Side-chain swaps in a nanobody designed against a Zhongshania antitoxin domain

The target, an antitoxin Xre/MbcA/ParS-like toxin-binding domain-containing protein from Zhongshania (possibly one domain of it): MTEQELISVAEFCGLDLCEISYTRVINAAYQLMDEDIGATQIWLTTAVSLFNEATPALHAKTKAGVDDVLTLIGRIEHGIFS

The starting nanobody (VHH): EVQLVESGGGLVQAGGSLRLSCAASGRTSGILVMGWFRQAPGKERTFVARILWFGDKTYYADSVKGRFTISRDNAKNTVYLQMNSLKPEDTAIYYCAAMVDDPEEGLANYWGQGTQVTVSS

The site is largely hydrophobic. The target's helices supply Leu32, Met33, Ala39, Ile42, Trp43, Leu72, Arg75 and Ile76, and its loops supply Asp34, Asp36, Thr46, Val48, Ser49, Leu50, Asn52 and the terminal Ile80, Phe81 and Ser82. At the start, the binder surrounds the target's Phe81 with Val33, Phe37, Phe47, Arg50, Ala97 and Met99. Its CDR2 lies along target residues 32 to 34 and Thr46, while CDR3 reaches Ser49, Leu50 and Arg75.

Every structure and effect described here comes from computation, and none has been measured. Each round makes a swap in the binder and compares it with the incumbent, the best design so far. Numbering runs sequentially along each chain and follows no antibody scheme.

Round 1 tries N109D in CDR3, which is predicted to leave the stability of the complex about the same. Asp rests against the target's Ile80 as Asn does, suggesting that their shared shape matters more here than charge. Elsewhere, binder Tyr59 meets target Ser82 and binder Met99 meets target Arg75, to no evident benefit. The starting design remains the incumbent.

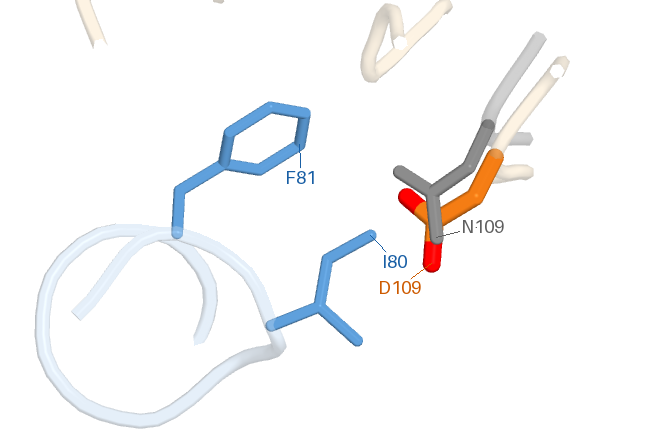
N109D beside the target's Ile80 and Phe81, with the old side chain in gray, the new one in orange and target residues in blue. The close-ups each come from a single predicted structure, whose polar contacts are dashed; the description keeps to bonds found in a majority of the models.

In round 2, R50M in CDR2 is predicted to destabilize the complex. Arg50 lies against the target's Phe81, where its long chain and flat, charged tip are well suited to an aromatic ring. Met is also long but lacks that tip. The variant yields no reliable bound structure, so the cause is uncertain, and Arg stays.

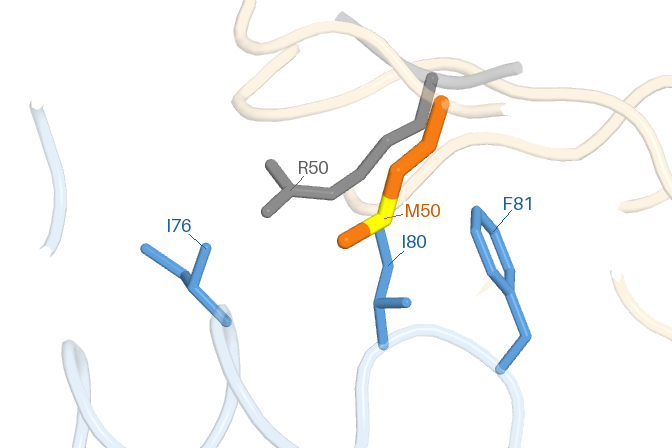
R50M with the target's Ile76, Ile80 and Phe81.

Round 3 brings G35K to CDR1, and the prediction is a destabilized complex. Gly35 only grazes the target's Phe81, but having no side chain may be what leaves room for the ring. A long, charged Lys would plausibly crowd it, although this variant cannot be placed on the target with confidence. The swap is dropped.

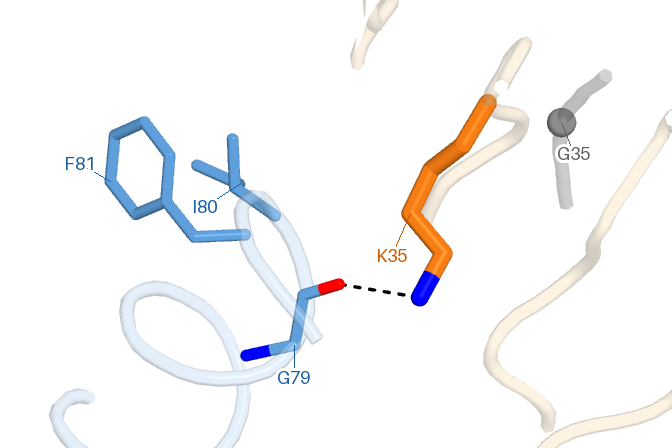
G35K near the target's Gly79, Ile80 and Phe81.

Round 4 tests L32F, also in CDR1, with no appreciable change in predicted stability. The binder's Leu32 is at the edge of contact with target Val48 and Leu72, whereas the larger Phe settles against Leu72 and Ile76. Other contacts shift: binder Arg50 moves from target Phe81 to His78 and Gly79, binder Phe37 leaves target Ile80, and target Met33 trades binder Lys57 for Phe54. Gains and losses seem to cancel, and the incumbent stands.

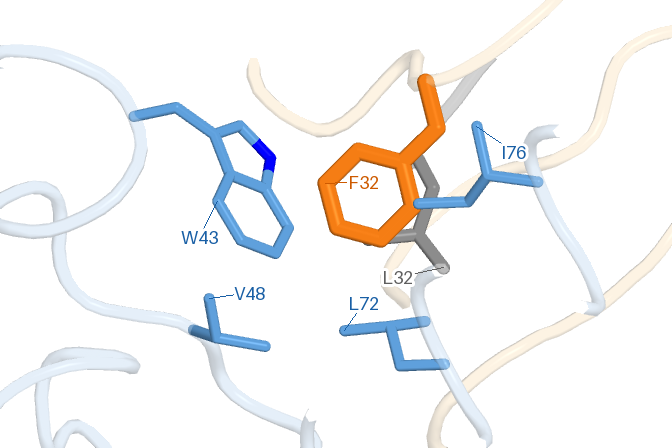
L32F among the target's Trp43, Val48, Leu72 and Ile76.

In round 5, F54V in CDR2 is predicted to stabilize the complex greatly. Phe reaches only the target's Thr46, while the smaller Val nestles against Ile42 and Trp43 as well. A compact, branched side chain apparently fits a hydrophobic recess that the ring cannot enter. The binder's Lys57 also gains target Asp36, and its Phe47 and Tyr59 gain target Ser82. This design becomes the incumbent.

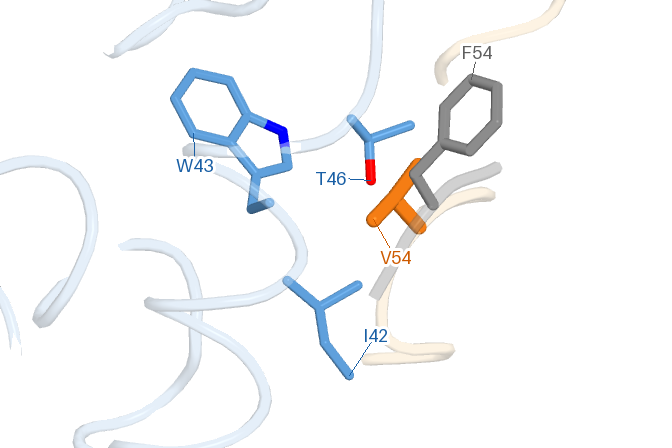
F54V with the target's Ile42, Trp43 and Thr46.

Round 6 makes the nearby swap L52I, and it is predicted to stabilize the complex. In the incumbent, Leu52 contacts just the target's Leu32, whereas Ile adds Met33 and Ile76. The two side chains are the same size, so moving the branch closer to the backbone probably gives a better match to this nonpolar surface. Ile52 joins Val54 in the new incumbent.

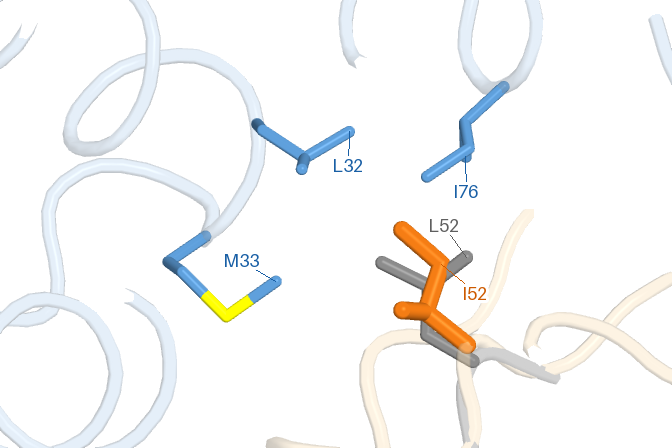
L52I with the target's Leu32, Met33 and Ile76.

For round 7 the swap is D101S in CDR3, which stabilizes the complex in the prediction. Asp touches the target's Ser49 and Leu50 and hydrogen bonds to the Leu50 backbone. Ser gives up Ser49 but keeps both interactions with Leu50. The contacts alone do not explain the gain, though a neutral hydroxyl may cost less to shield from water than a carboxylate. The incumbent now carries Ile52, Val54 and Ser101.

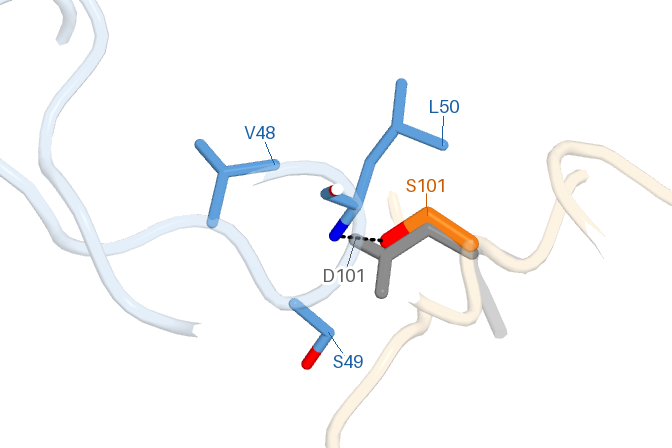
D101S beside the target's Val48, Ser49 and Leu50.

Round 8 puts G55Y into CDR2, and a large destabilization is predicted. Gly55 sits just off the target's Met33 and Ala39, and Tyr extends to Gly38, Ala39 and Ile42. Binder Arg50 gains a hydrogen bond to the backbone of target Phe81, but binder Ile52, Lys57 and Tyr59 lose target Met33, Asp36 and Ser82, respectively. The ring may push the loop out of position, or the turn may need glycine's flexibility. Gly is retained.

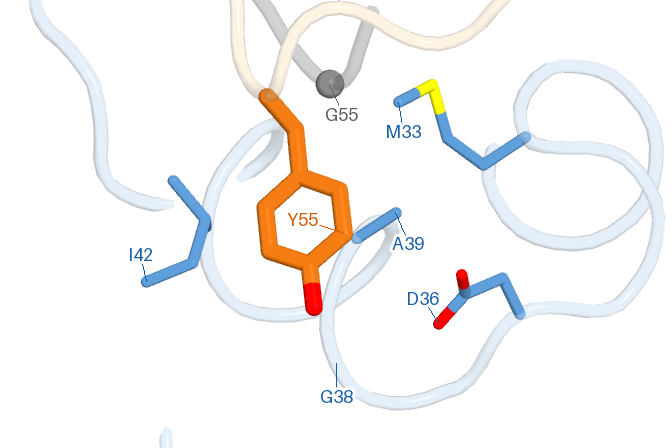
G55Y with the target's Met33, Asp36, Gly38, Ala39 and Ile42.

With V54L, round 9 is predicted to destabilize the complex sharply. Leu loses the target's Ile42 and Trp43 and keeps only Thr46, the same pattern Phe showed. Binder Lys57 also parts from target Asp34. Hydrophobicity is evidently not enough: Leu and Phe both lack Val's branch at the beta carbon, which may be what fills the recess. Val stays.

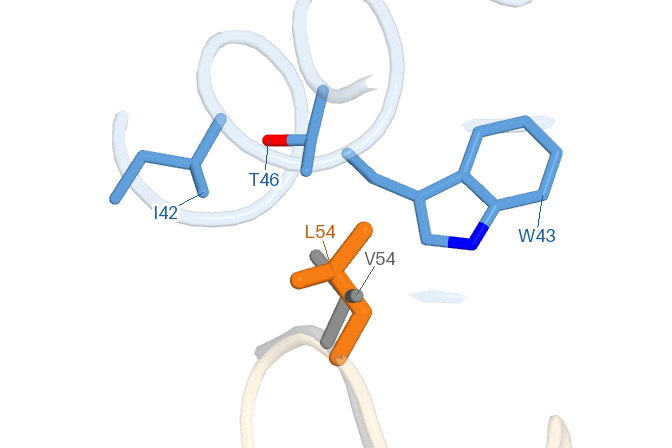
V54L with the target's Ile42, Trp43 and Thr46.

Round 10 tries G35H in CDR1, which is predicted to destabilize the complex severely. His contacts the target's Ile80, where Gly was close to Phe81, and binder Val33 and Arg50 both lose Phe81. Binder Tyr59 exchanges target Ser82 for a hydrogen bond to the backbone of target Leu32, and binder Met99 picks up target Arg75. Together with the Lys result, this suggests that bulk at position 35 dislodges Phe81 from its pocket. The swap is discarded.

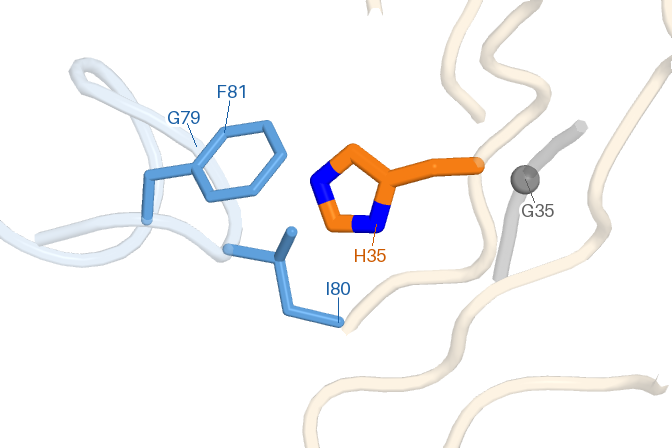
G35H near the target's Gly79, Ile80 and Phe81.

In round 11, V54I leaves predicted stability essentially unchanged. Ile meets the same target residues as Val, namely Ile42, Trp43 and Thr46. Since Ile matches Leu in size but shares Val's beta branch, shape looks like the deciding property at this position. The extra carbon brings no clear benefit, and the incumbent keeps Val.

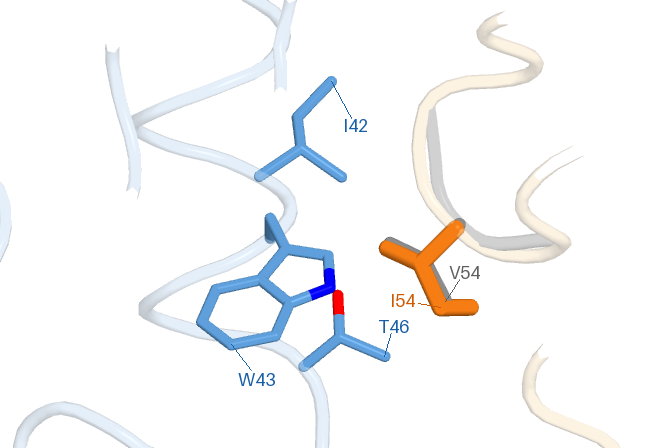
V54I with the target's Ile42, Trp43 and Thr46.

Round 12 repeats N109D on the current incumbent, and the complex is predicted to be about as stable as before. Either side chain lies against the target's Ile80, and no other contact changes. The position seems indifferent to this added charge in both backgrounds, so Asn remains.

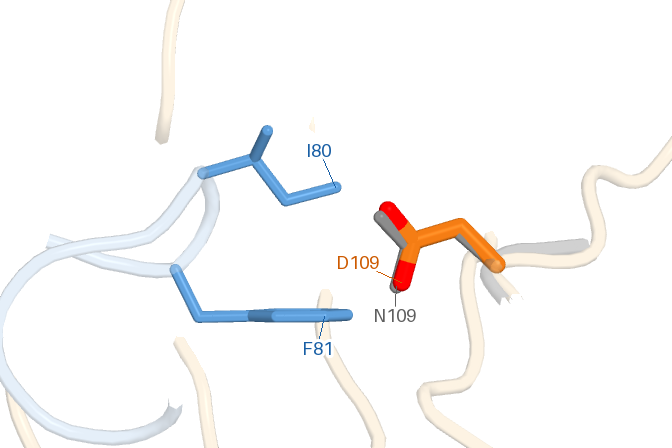
N109D beside the target's Ile80 and Phe81.

Round 13 introduces R50I in CDR2, predicted to destabilize the complex heavily. Arg's contact with the target's Phe81 disappears, and the shorter Ile merely brushes Ile80. Binder Phe37 loses target Ile80, binder Phe47 loses target Phe81, and binder Tyr59 again trades target Ser82 for the backbone of target Leu32. With Met also unfavorable, Arg's reach and charged tip appear to help seat the target's tail in a way these nonpolar residues cannot. Arg is kept.

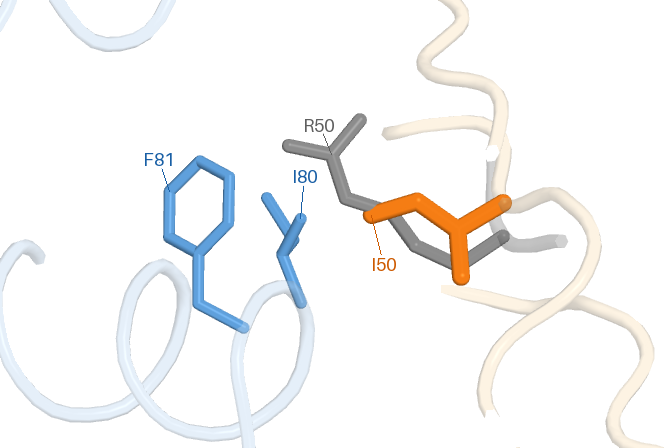
R50I with the target's Ile80 and Phe81.

S29R in CDR1, the swap in round 14, is predicted neither to stabilize nor to destabilize the complex noticeably. Ser29 hardly reaches the target's Ser49, while Arg forms a salt bridge with the target's Glu53. An ion pair at the rim of the site probably competes with water and restrains a flexible side chain, leaving little net gain. The incumbent is unchanged.

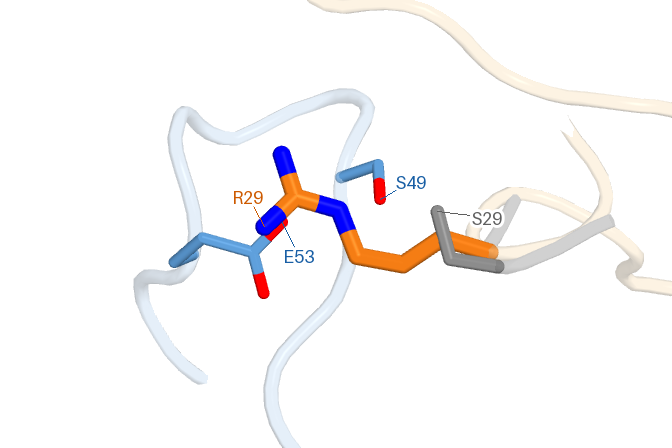
S29R with the target's Ser49 and Glu53.

Round 15 tests N109G in CDR3, and the prediction is a strongly destabilized complex. Asn rests on the target's Ile80, whereas Gly only skims Ile80, Phe81 and Ser82. Binder Trp111 loses target Ile80 too, and binder Lys57 and Tyr59 lose target Asp34 and Ser82. Given that Asp is tolerated, the position seems to need a side chain to brace Ile80 or steady the loop. Asn stays.

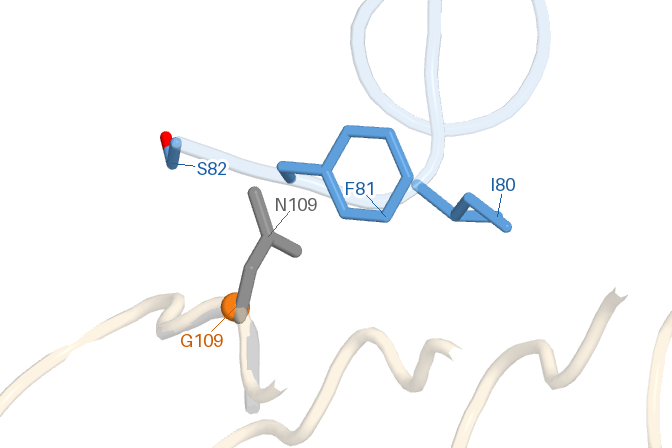
N109G with the target's Ile80, Phe81 and Ser82.

In round 16, A98D in CDR3 is predicted to destabilize the complex greatly. Ala98 makes only glancing contact with the target's Phe81, but it sits between binder Ala97 and Met99, which both press on that ring. A larger, charged residue could disturb the base of the loop. No trustworthy bound structure emerges to check that idea, and the swap is dropped.

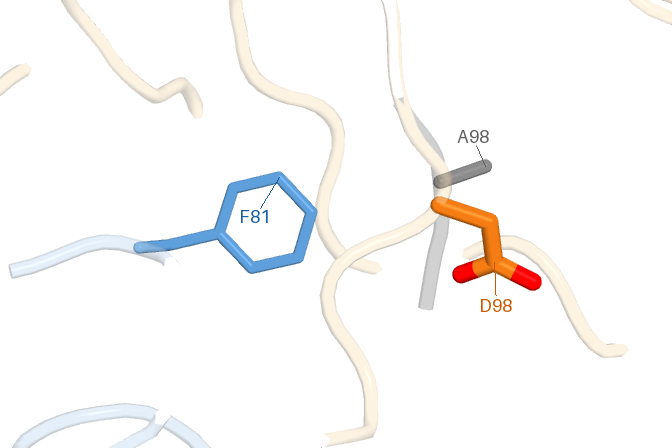
A98D, with the variant laid onto the earlier design's pose, near the target's Phe81.

The best design overall is the incumbent from round 7, carrying L52I, F54V and D101S. It is predicted to form a far more stable complex than the starting design, with a confidently modelled interface.

Its sequence is: EVQLVESGGGLVQAGGSLRLSCAASGRTSGILVMGWFRQAPGKERTFVARIIWVGDKTYYADSVKGRFTISRDNAKNTVYLQMNSLKPEDTAIYYCAAMVSDPEEGLANYWGQGTQVTVSS

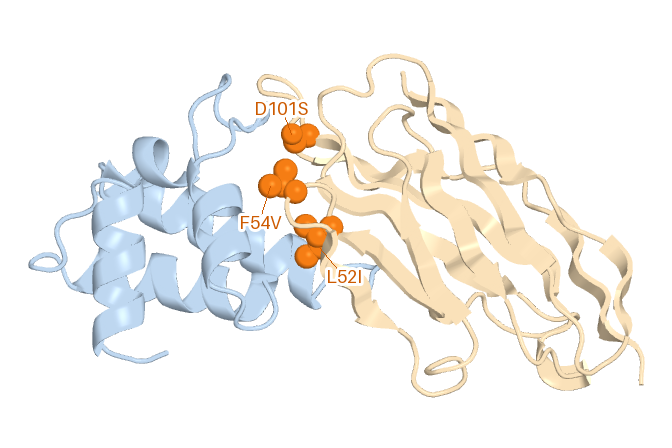
The whole final complex, with the target in pale blue, the binder in pale orange and the side chains that differ from the start as orange spheres.

The predictions favor a binder that encloses the target's Phe81 and supports its Ile80. The binder's Val33, Phe37, Phe47, Ala97 and Met99 provide a nonpolar lining for Phe81, with Arg50 alongside and Gly35 and Ala98 kept small. Ile80 rests on binder Phe37, Trp111 and position 109, where Asn or Asp serves.

In CDR2, the predictions favor beta-branched hydrophobic residues: Ile52 against the target's Leu32, Met33 and Ile76, and Val or Ile at 54 against its Ile42, Trp43 and Thr46. Binder Lys57 adds a salt bridge to target Asp36. In CDR3, Ser is preferred over Asp at 101 for bonding to the target's Leu50 backbone, while binder Pro103 covers target Ser49 and Asn52, and binder Leu107 covers target Leu50, Leu72 and Arg75.

The changes to avoid in the binder, by these predictions, are bulk at 35 or 55, Asp at 98, Met or Ile at 50, Leu or Phe at 54, and Gly at 109. Added contacts, such as those of Phe32 or Arg29, bring no predicted gain by themselves, and keeping the target's tail seated appears to matter more.